User: The target is 4-hydroxythreonine-4-phosphate dehydrogenase 2 from Enterobacterales: MANNTIAVTMGDPAGIGPEIIIKALSEGELAGTPAVVVGCLQTLQRIQALEIVPKVELRPILNVSEARFAPGIINVIDEPLEDPAALTPGKVQAQAGDLAYRCVKRATELAMAGEVMAIRHGAAE

The starting design is a 65-residue minibinder: MEKKIKVIMTKKEMEKFTEKIAKASGSGKEFDRLMTEGIVNIVYNRKTKTFTADLDKRALEIFNQ

In silico complex, binder last:
């Protein structure tokens, strides 16, 4: 009963997921839903700095129990890029695919631990 | 007409399914497309210790391999 929280997995950091997730949670279909984002915090911060999405506080957390569900706050469980400085085309693509997979794996672990009840990859229109 | 089939998965089946999707995708972009469009309503039932999800035809084909 305690936890109706969902995990929203960010996906490919080079894709449209990061932008869509911020929009969906701040003013879109997931606004007001108790959700935590599993994704690369640095990527989300970069998107926020472009000022193309609503202004929100990206709140890093380690455990779902640390989440604060309030307007203007997006809770993020960070899945960092392994080598953020390695920007060769091949390595960047490899990191991107690996990150997307790792986010889903982490969310699955959260669900089995009872911290979330559902997993949503990205955000739908 | 887009029809999806509900499947029920144990923890191990869900982990294997995610791996199969990753291998079949070949890129992060295609992984995202499958996980967003082809696989929806991923829900964990704590009582039965199972995941449920609704799979489109391609996702179901991957699931069954």
């Amino acid at each position: 009963m305690a936890n109706n929280t969902i995990a929203v997995t960010m996906g490919d950091p080079a894709g449209i997921g990061p932008e869509i997730i911020i929009k969906a949670l701040s003013e879109g279909e997931l606004a007001g839903t108790p959700a935590v984002v599993v994704g690369c915090l640095q990527t989300l911060q970069r998107i926020q700095a472009l000022e193309i999405v609503p202004k929100v506080e990206l709140r890093p957390i380690l455990n779902v129990s640390e989440a604060r569900f309030a307007p203007g706050i997006i809770n993020v469980i960070d899945e960092p890029l392994e080598d953020p400085a390695a920007l060769t085309p091949g390595k960047v693509q490899a990191q991107a695919g690996d990150l997307a997979y790792r986010c889903v794996k982490r969310a699955t672990e959260l669900a089995m631990a009872g911290e979330v009840m559902a997993i949503r990859h990205g955000a739908a229109e | 007409m887009e029809k999806k089939i509900k499947v029920i998965m144990t923890k191990k089946e869900m982990e294997k399914f995610t791996e199969k999707i990753a291998k079949a995708s070949g890129s992060g972009k295609e992984f995202d497309r499958l996980m967003t469009e082809g696989i929806v309503n991923i829900v964990y039932n704590r009582k039965t210790k199972t995941f449920t999800a609704d799979l489109d035809k391609r996702a179901l084909e991957i699931f069954n391999q």

Where do they meet?

Reply: The binder covers a target helix bearing Y101, V104, T108 and M112, the strand around I119 and H121, and the loop at G11 and D12. Those last two, and all residues numbered above 90, belong to the target; the rest are the binder's. All structures and outcomes here are computed predictions about the interface, not measurements.

User: What do E15G and D32M do to the start?

Reply: E15 grazes target M112, while D32 lies against G11 and hydrogen-bonds to H121 and the D12 backbone. The variant comes out far behind in the prediction. It has no reliable placement; lost hydrogen bonds or a helix loosened by glycine could be responsible.

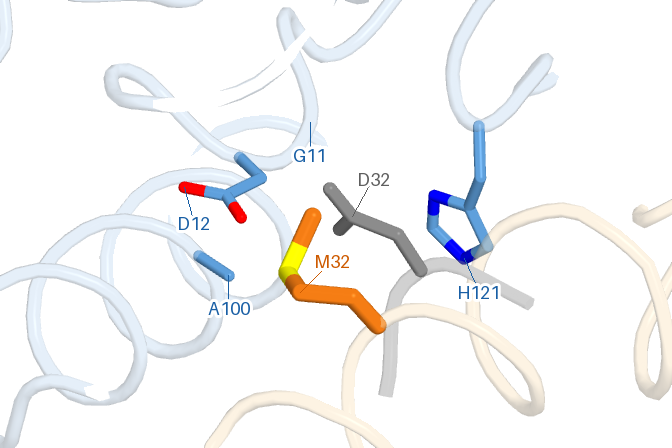
D32M near target G11, D12, A100 and H121, with the old side chain gray, the new orange and the target blue. These views use one predicted model apiece and draw its polar contacts as dashes; the description keeps to bonds found in a majority of the models.

User: What about M14F with T36G?

Reply: M14 scarcely reaches target T108, and T36 hydrogen-bonds to the H121 backbone. This pair is predicted to bind more tightly and becomes the current lead. F14 rests against T108, perhaps outweighing the loss of that bond and some packing at Y101 and D12.

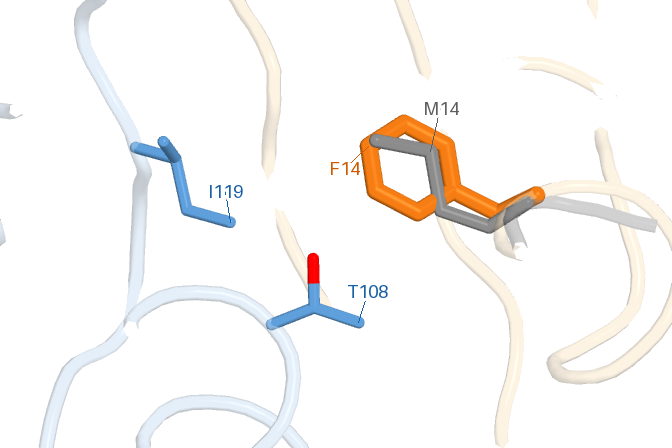
M14F beside target T108 and I119.

User: And adding A22K?

Reply: A22, in the first helix, touches target Y101. Lysine comes out ahead in the prediction and joins the current lead. It reaches G97 as well, so its longer chain probably covers more of the target helix.

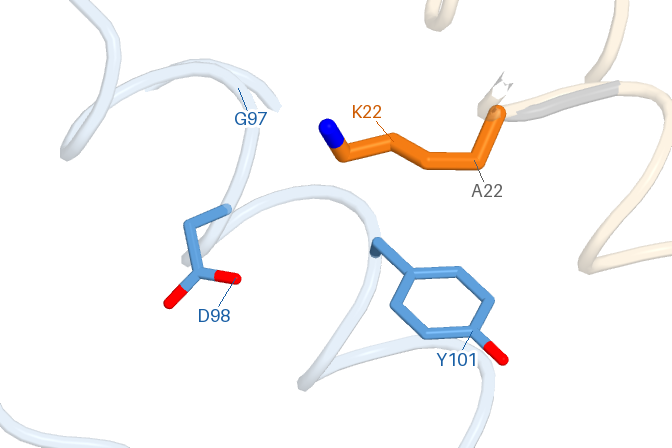
A22K with target G97, D98 and Y101.

User: How do M35L and R46Q fare?

Reply: M35 contacts target V104 and H121, and loop residue R46 meets G114. Predicted binding is much weaker. L35 keeps the same partners, while Q46 trades G114 for a hydrogen bond to the A111 backbone. These contacts hardly explain so large a drop.

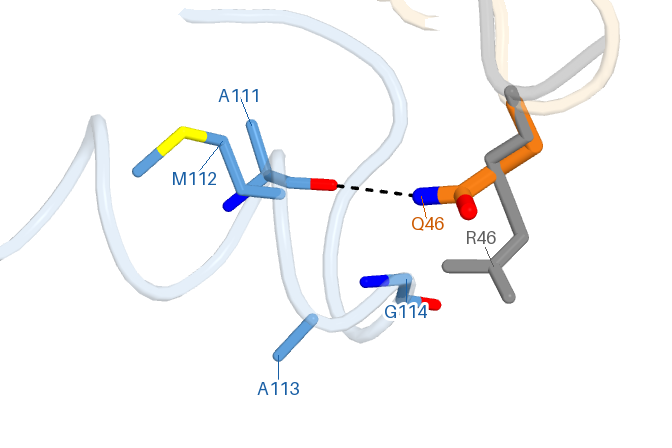
R46Q near target A111, M112, A113 and G114.

User: What happens with K29G and D32S?

Reply: K29's backbone hydrogen-bonds to target D12, and D32 bonds to D12 and H121. This step falls far behind in the prediction, with no dependable binding arrangement. Serine may be too short to bridge those partners, and glycine may loosen the second helix.

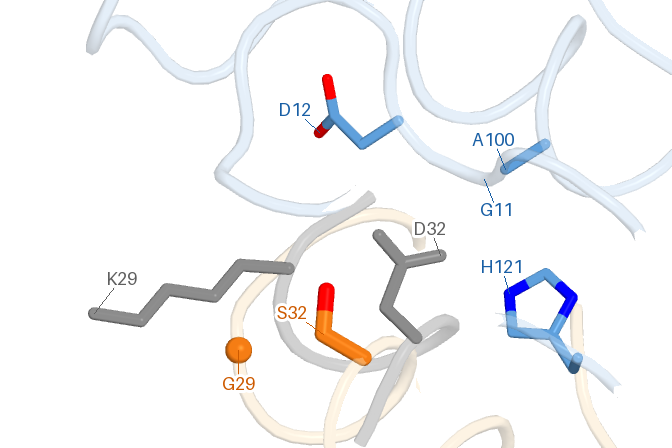
D32S and K29G laid onto the earlier pose, near target G11, D12 and H121.

User: And K11Q with F14T?

Reply: Binder K11 leans on target M112, and F14 on T108. The variant is predicted to bind more weakly. Q11 retains M112, but T14 only skims T108, suggesting that threonine leaves the ring's space unfilled.

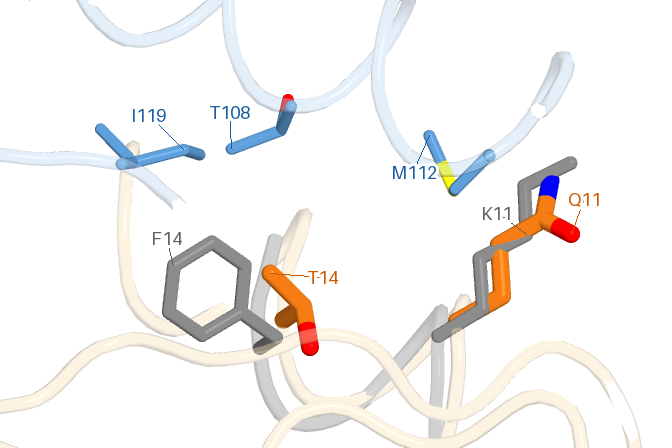
F14T and K11Q beside target T108, M112 and I119.

User: What does Y44E do alone?

Reply: Y44, on a binder strand, covers target A111 and M112 and pairs backbone to backbone with M117. The prediction puts glutamate far behind. The backbone bond survives but the packing disappears, probably because a charged group suits this nonpolar patch poorly.

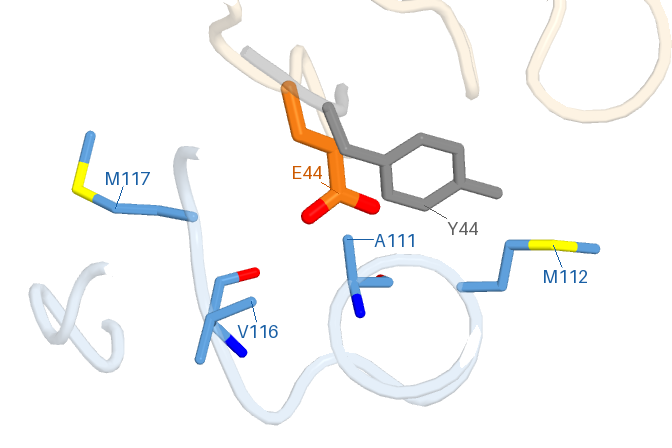
Y44E with target A111, M112, V116 and M117.

User: How about K11W and I42L?

Reply: K11 meets target M112, while I42 both nestles against I119 and shares a backbone hydrogen bond with it. The pair comes out behind in the prediction. Those contacts persist, but binder F51 shifts from M112 to I119, possibly a poorer fit despite a new K22 salt bridge to D98.

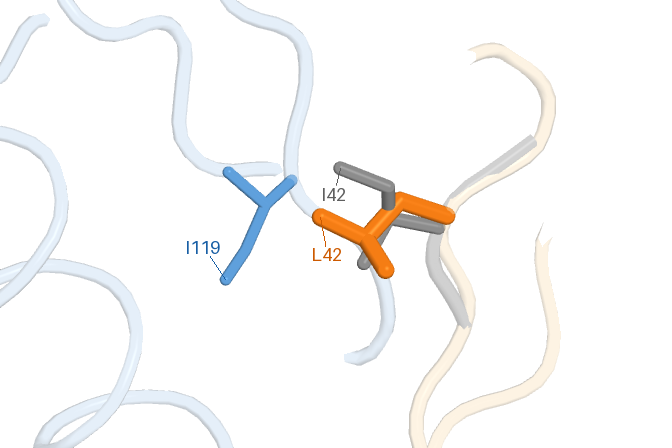
I42L against target I119.

User: And K11L with I42M?

Reply: The old partners are again target M112 and I119. This version is predicted to bind far more weakly. Both partners remain and F51 makes the same shift, so isoleucine's branched shape may matter, though neither substitution is isolated.

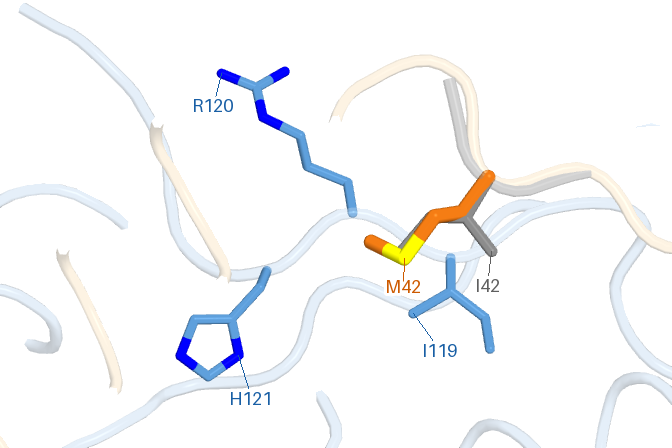
I42M near target I119, R120 and H121.

User: What follows from E19K and Y44M?

Reply: E19 touches target Y101, and Y44 covers A111 and M112. Predicted binding is about the same, so the current lead stays. K19 keeps Y101, M44 keeps A111 and the backbone bond, and binder E15 picks up M112. Methionine seems to supply nonpolar contact that glutamate cannot.

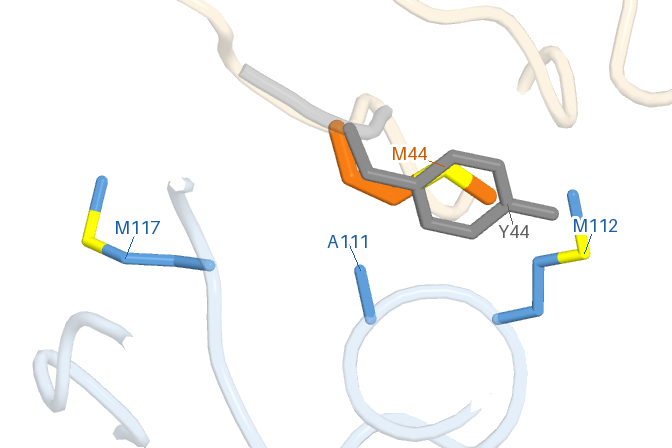
Y44M beside target A111, M112 and M117.

User: What about E19L with V43I?

Reply: E19 sits against target Y101, while V43 just brushes M117 and A118. The variant draws level in the prediction and is not kept. Its contacts are unchanged, suggesting the added hydrophobic surface finds little to cover.

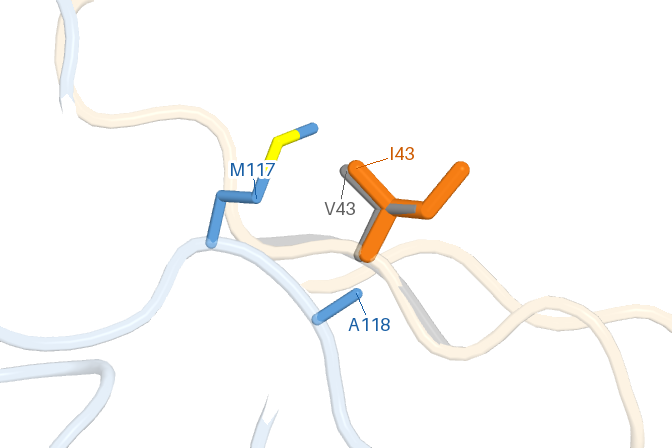
V43I near target M117 and A118.

User: And K11Y with F31M?

Reply: K11 contacts target M112, and F31 sits among A100, Y101, V104 and H121. Weaker binding is predicted. Y11 retains M112, but M31 loses H121, and neighbouring D32 loses packing against G11 and H121. The ring may help organize this corner.

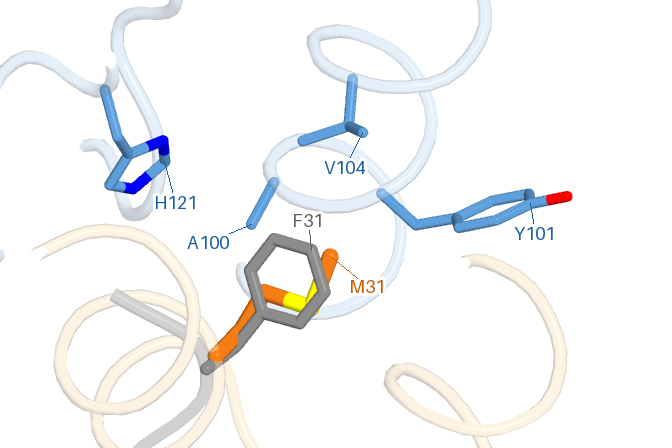
F31M among target A100, Y101, V104 and H121.

User: What does K16S do?

Reply: K16 has no lasting contact with the target. The prediction is essentially unchanged, and the current lead stands. Serine makes none either, which likely explains the tie.

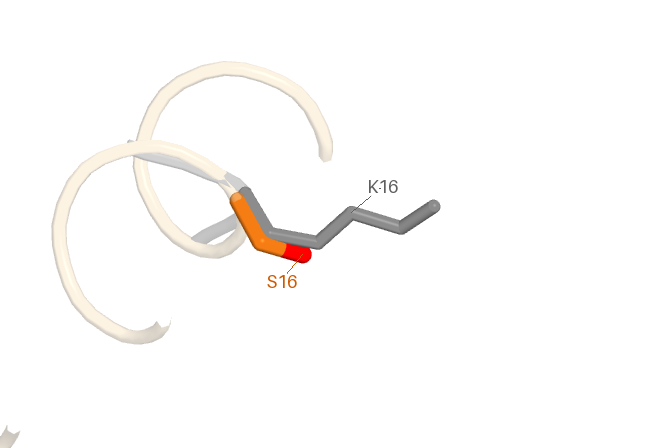
K16S, with no target residue close enough to draw.

User: How do F14M and G28A compare?

Reply: F14 rests on target T108, and G28 lightly touches D12 and G97. Together they come out behind in the prediction. A28 gains contact with D12 and A96, but M14 nearly loses T108, again suggesting that the ring is useful.

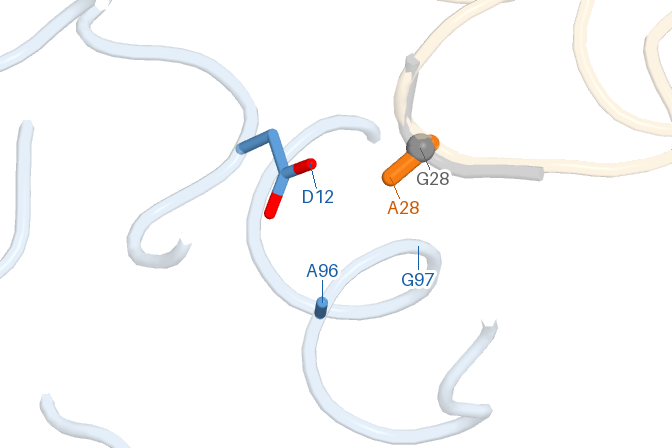
G28A beside target D12, A96 and G97.

User: What about F31Y and I42Y?

Reply: F31 lies between the target helix and H121, and I42 pairs with I119. This step lands far behind in the prediction. Y31 loses H121, and the backbone bonds to both I119 and M117 vanish. The larger side chains may push the binder off the target strand.

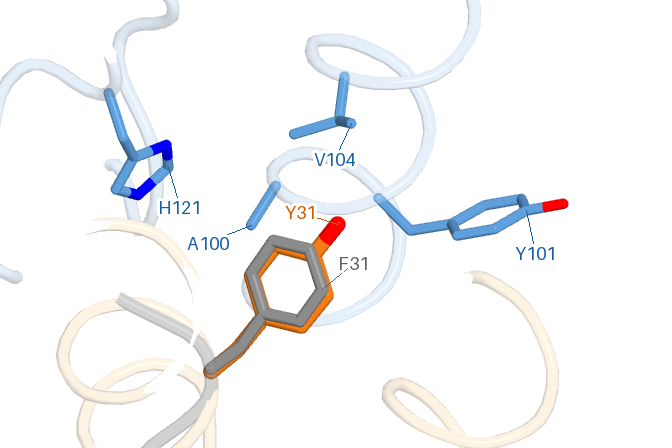
F31Y among target A100, Y101, V104 and H121.

User: And E19K with D32A?

Reply: E19 meets target Y101, and D32 hydrogen-bonds to D12 and H121. The design is predicted to bind much more weakly. The binder shifts: those contacts disappear, and F31 leaves A100 and V104. Since E19K appeared in an earlier tie, losing the aspartate is the likelier cause.

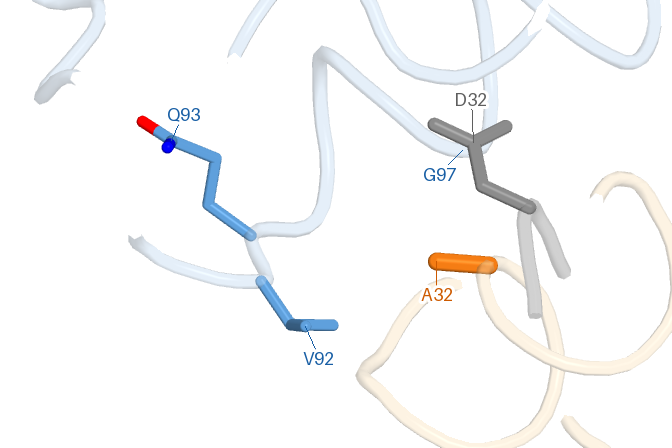
D32A near target V92, Q93 and G97, with the old binder laid onto the new pose.

User: What happens with K11S and I39V?

Reply: K11 touches target M112, while loop residue I39 has no steady target partner. The pair comes out ahead in the prediction and becomes the current lead. S11 keeps M112 and E15 joins it. Serine may make room, though I39V could contribute indirectly.

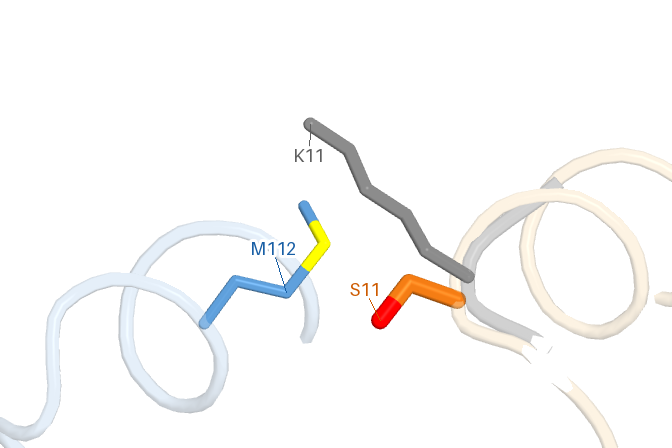
K11S beside target M112.

User: And S11Y with F51I?

Reply: S11 contacts target M112, and F51 spans T108, A111 and M112. Predicted binding is far weaker. Y11 reaches both T108 and M112, but I51 only grazes T108, and E15 leaves M112. Losing the broad ring at 51 plausibly costs more than tyrosine adds.

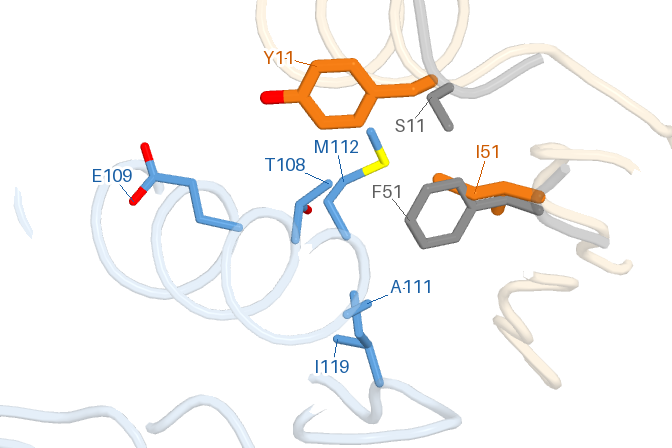
F51I and S11Y near target T108, A111 and M112.

User: Which design is best overall?

Reply: The one carrying K11S, M14F, A22K, T36G and I39V, which comes out far ahead of the start in the prediction: MEKKIKVIMTSKEFEKFTEKIKKASGSGKEFDRLMGEGVVNIVYNRKTKTFTADLDKRALEIFNQ

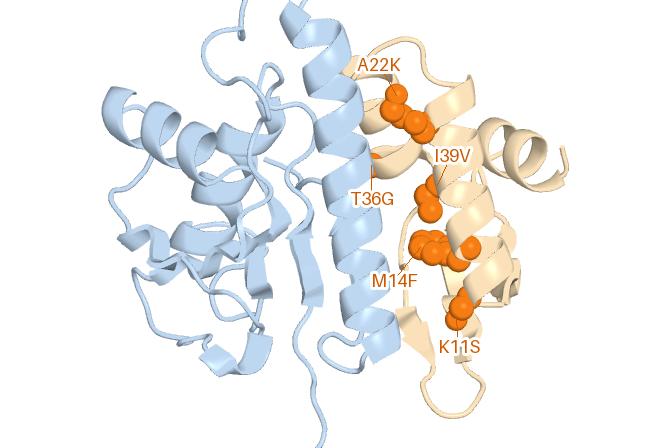
The final complex, with the target pale blue, the binder pale orange and changed side chains as orange spheres.

User: What does this target want from a binder?

Reply: The predictions favor nonpolar coverage of the target helix, flanked by hydrogen bonds. Binder F14 and F51 cover the T108 region, F31 and M35 meet V104 and H121, and the long K22 side chain lies against Y101. D32 bonds to H121 and the D12 backbone, while I42 and Y44 pair with the backbone at I119 and M117. Position 44 appears to need nonpolar bulk, from tyrosine or methionine, and a small serine seems to suit binder position 11. Positions 16, 19 and 43 look tolerant.

The predictions disfavor glutamate at 44, and variants that replace D32, I42 or those phenylalanines, or combine M35L with R46Q. Most of these preferences rest on paired substitutions; only A22K, Y44E and K16S stand alone.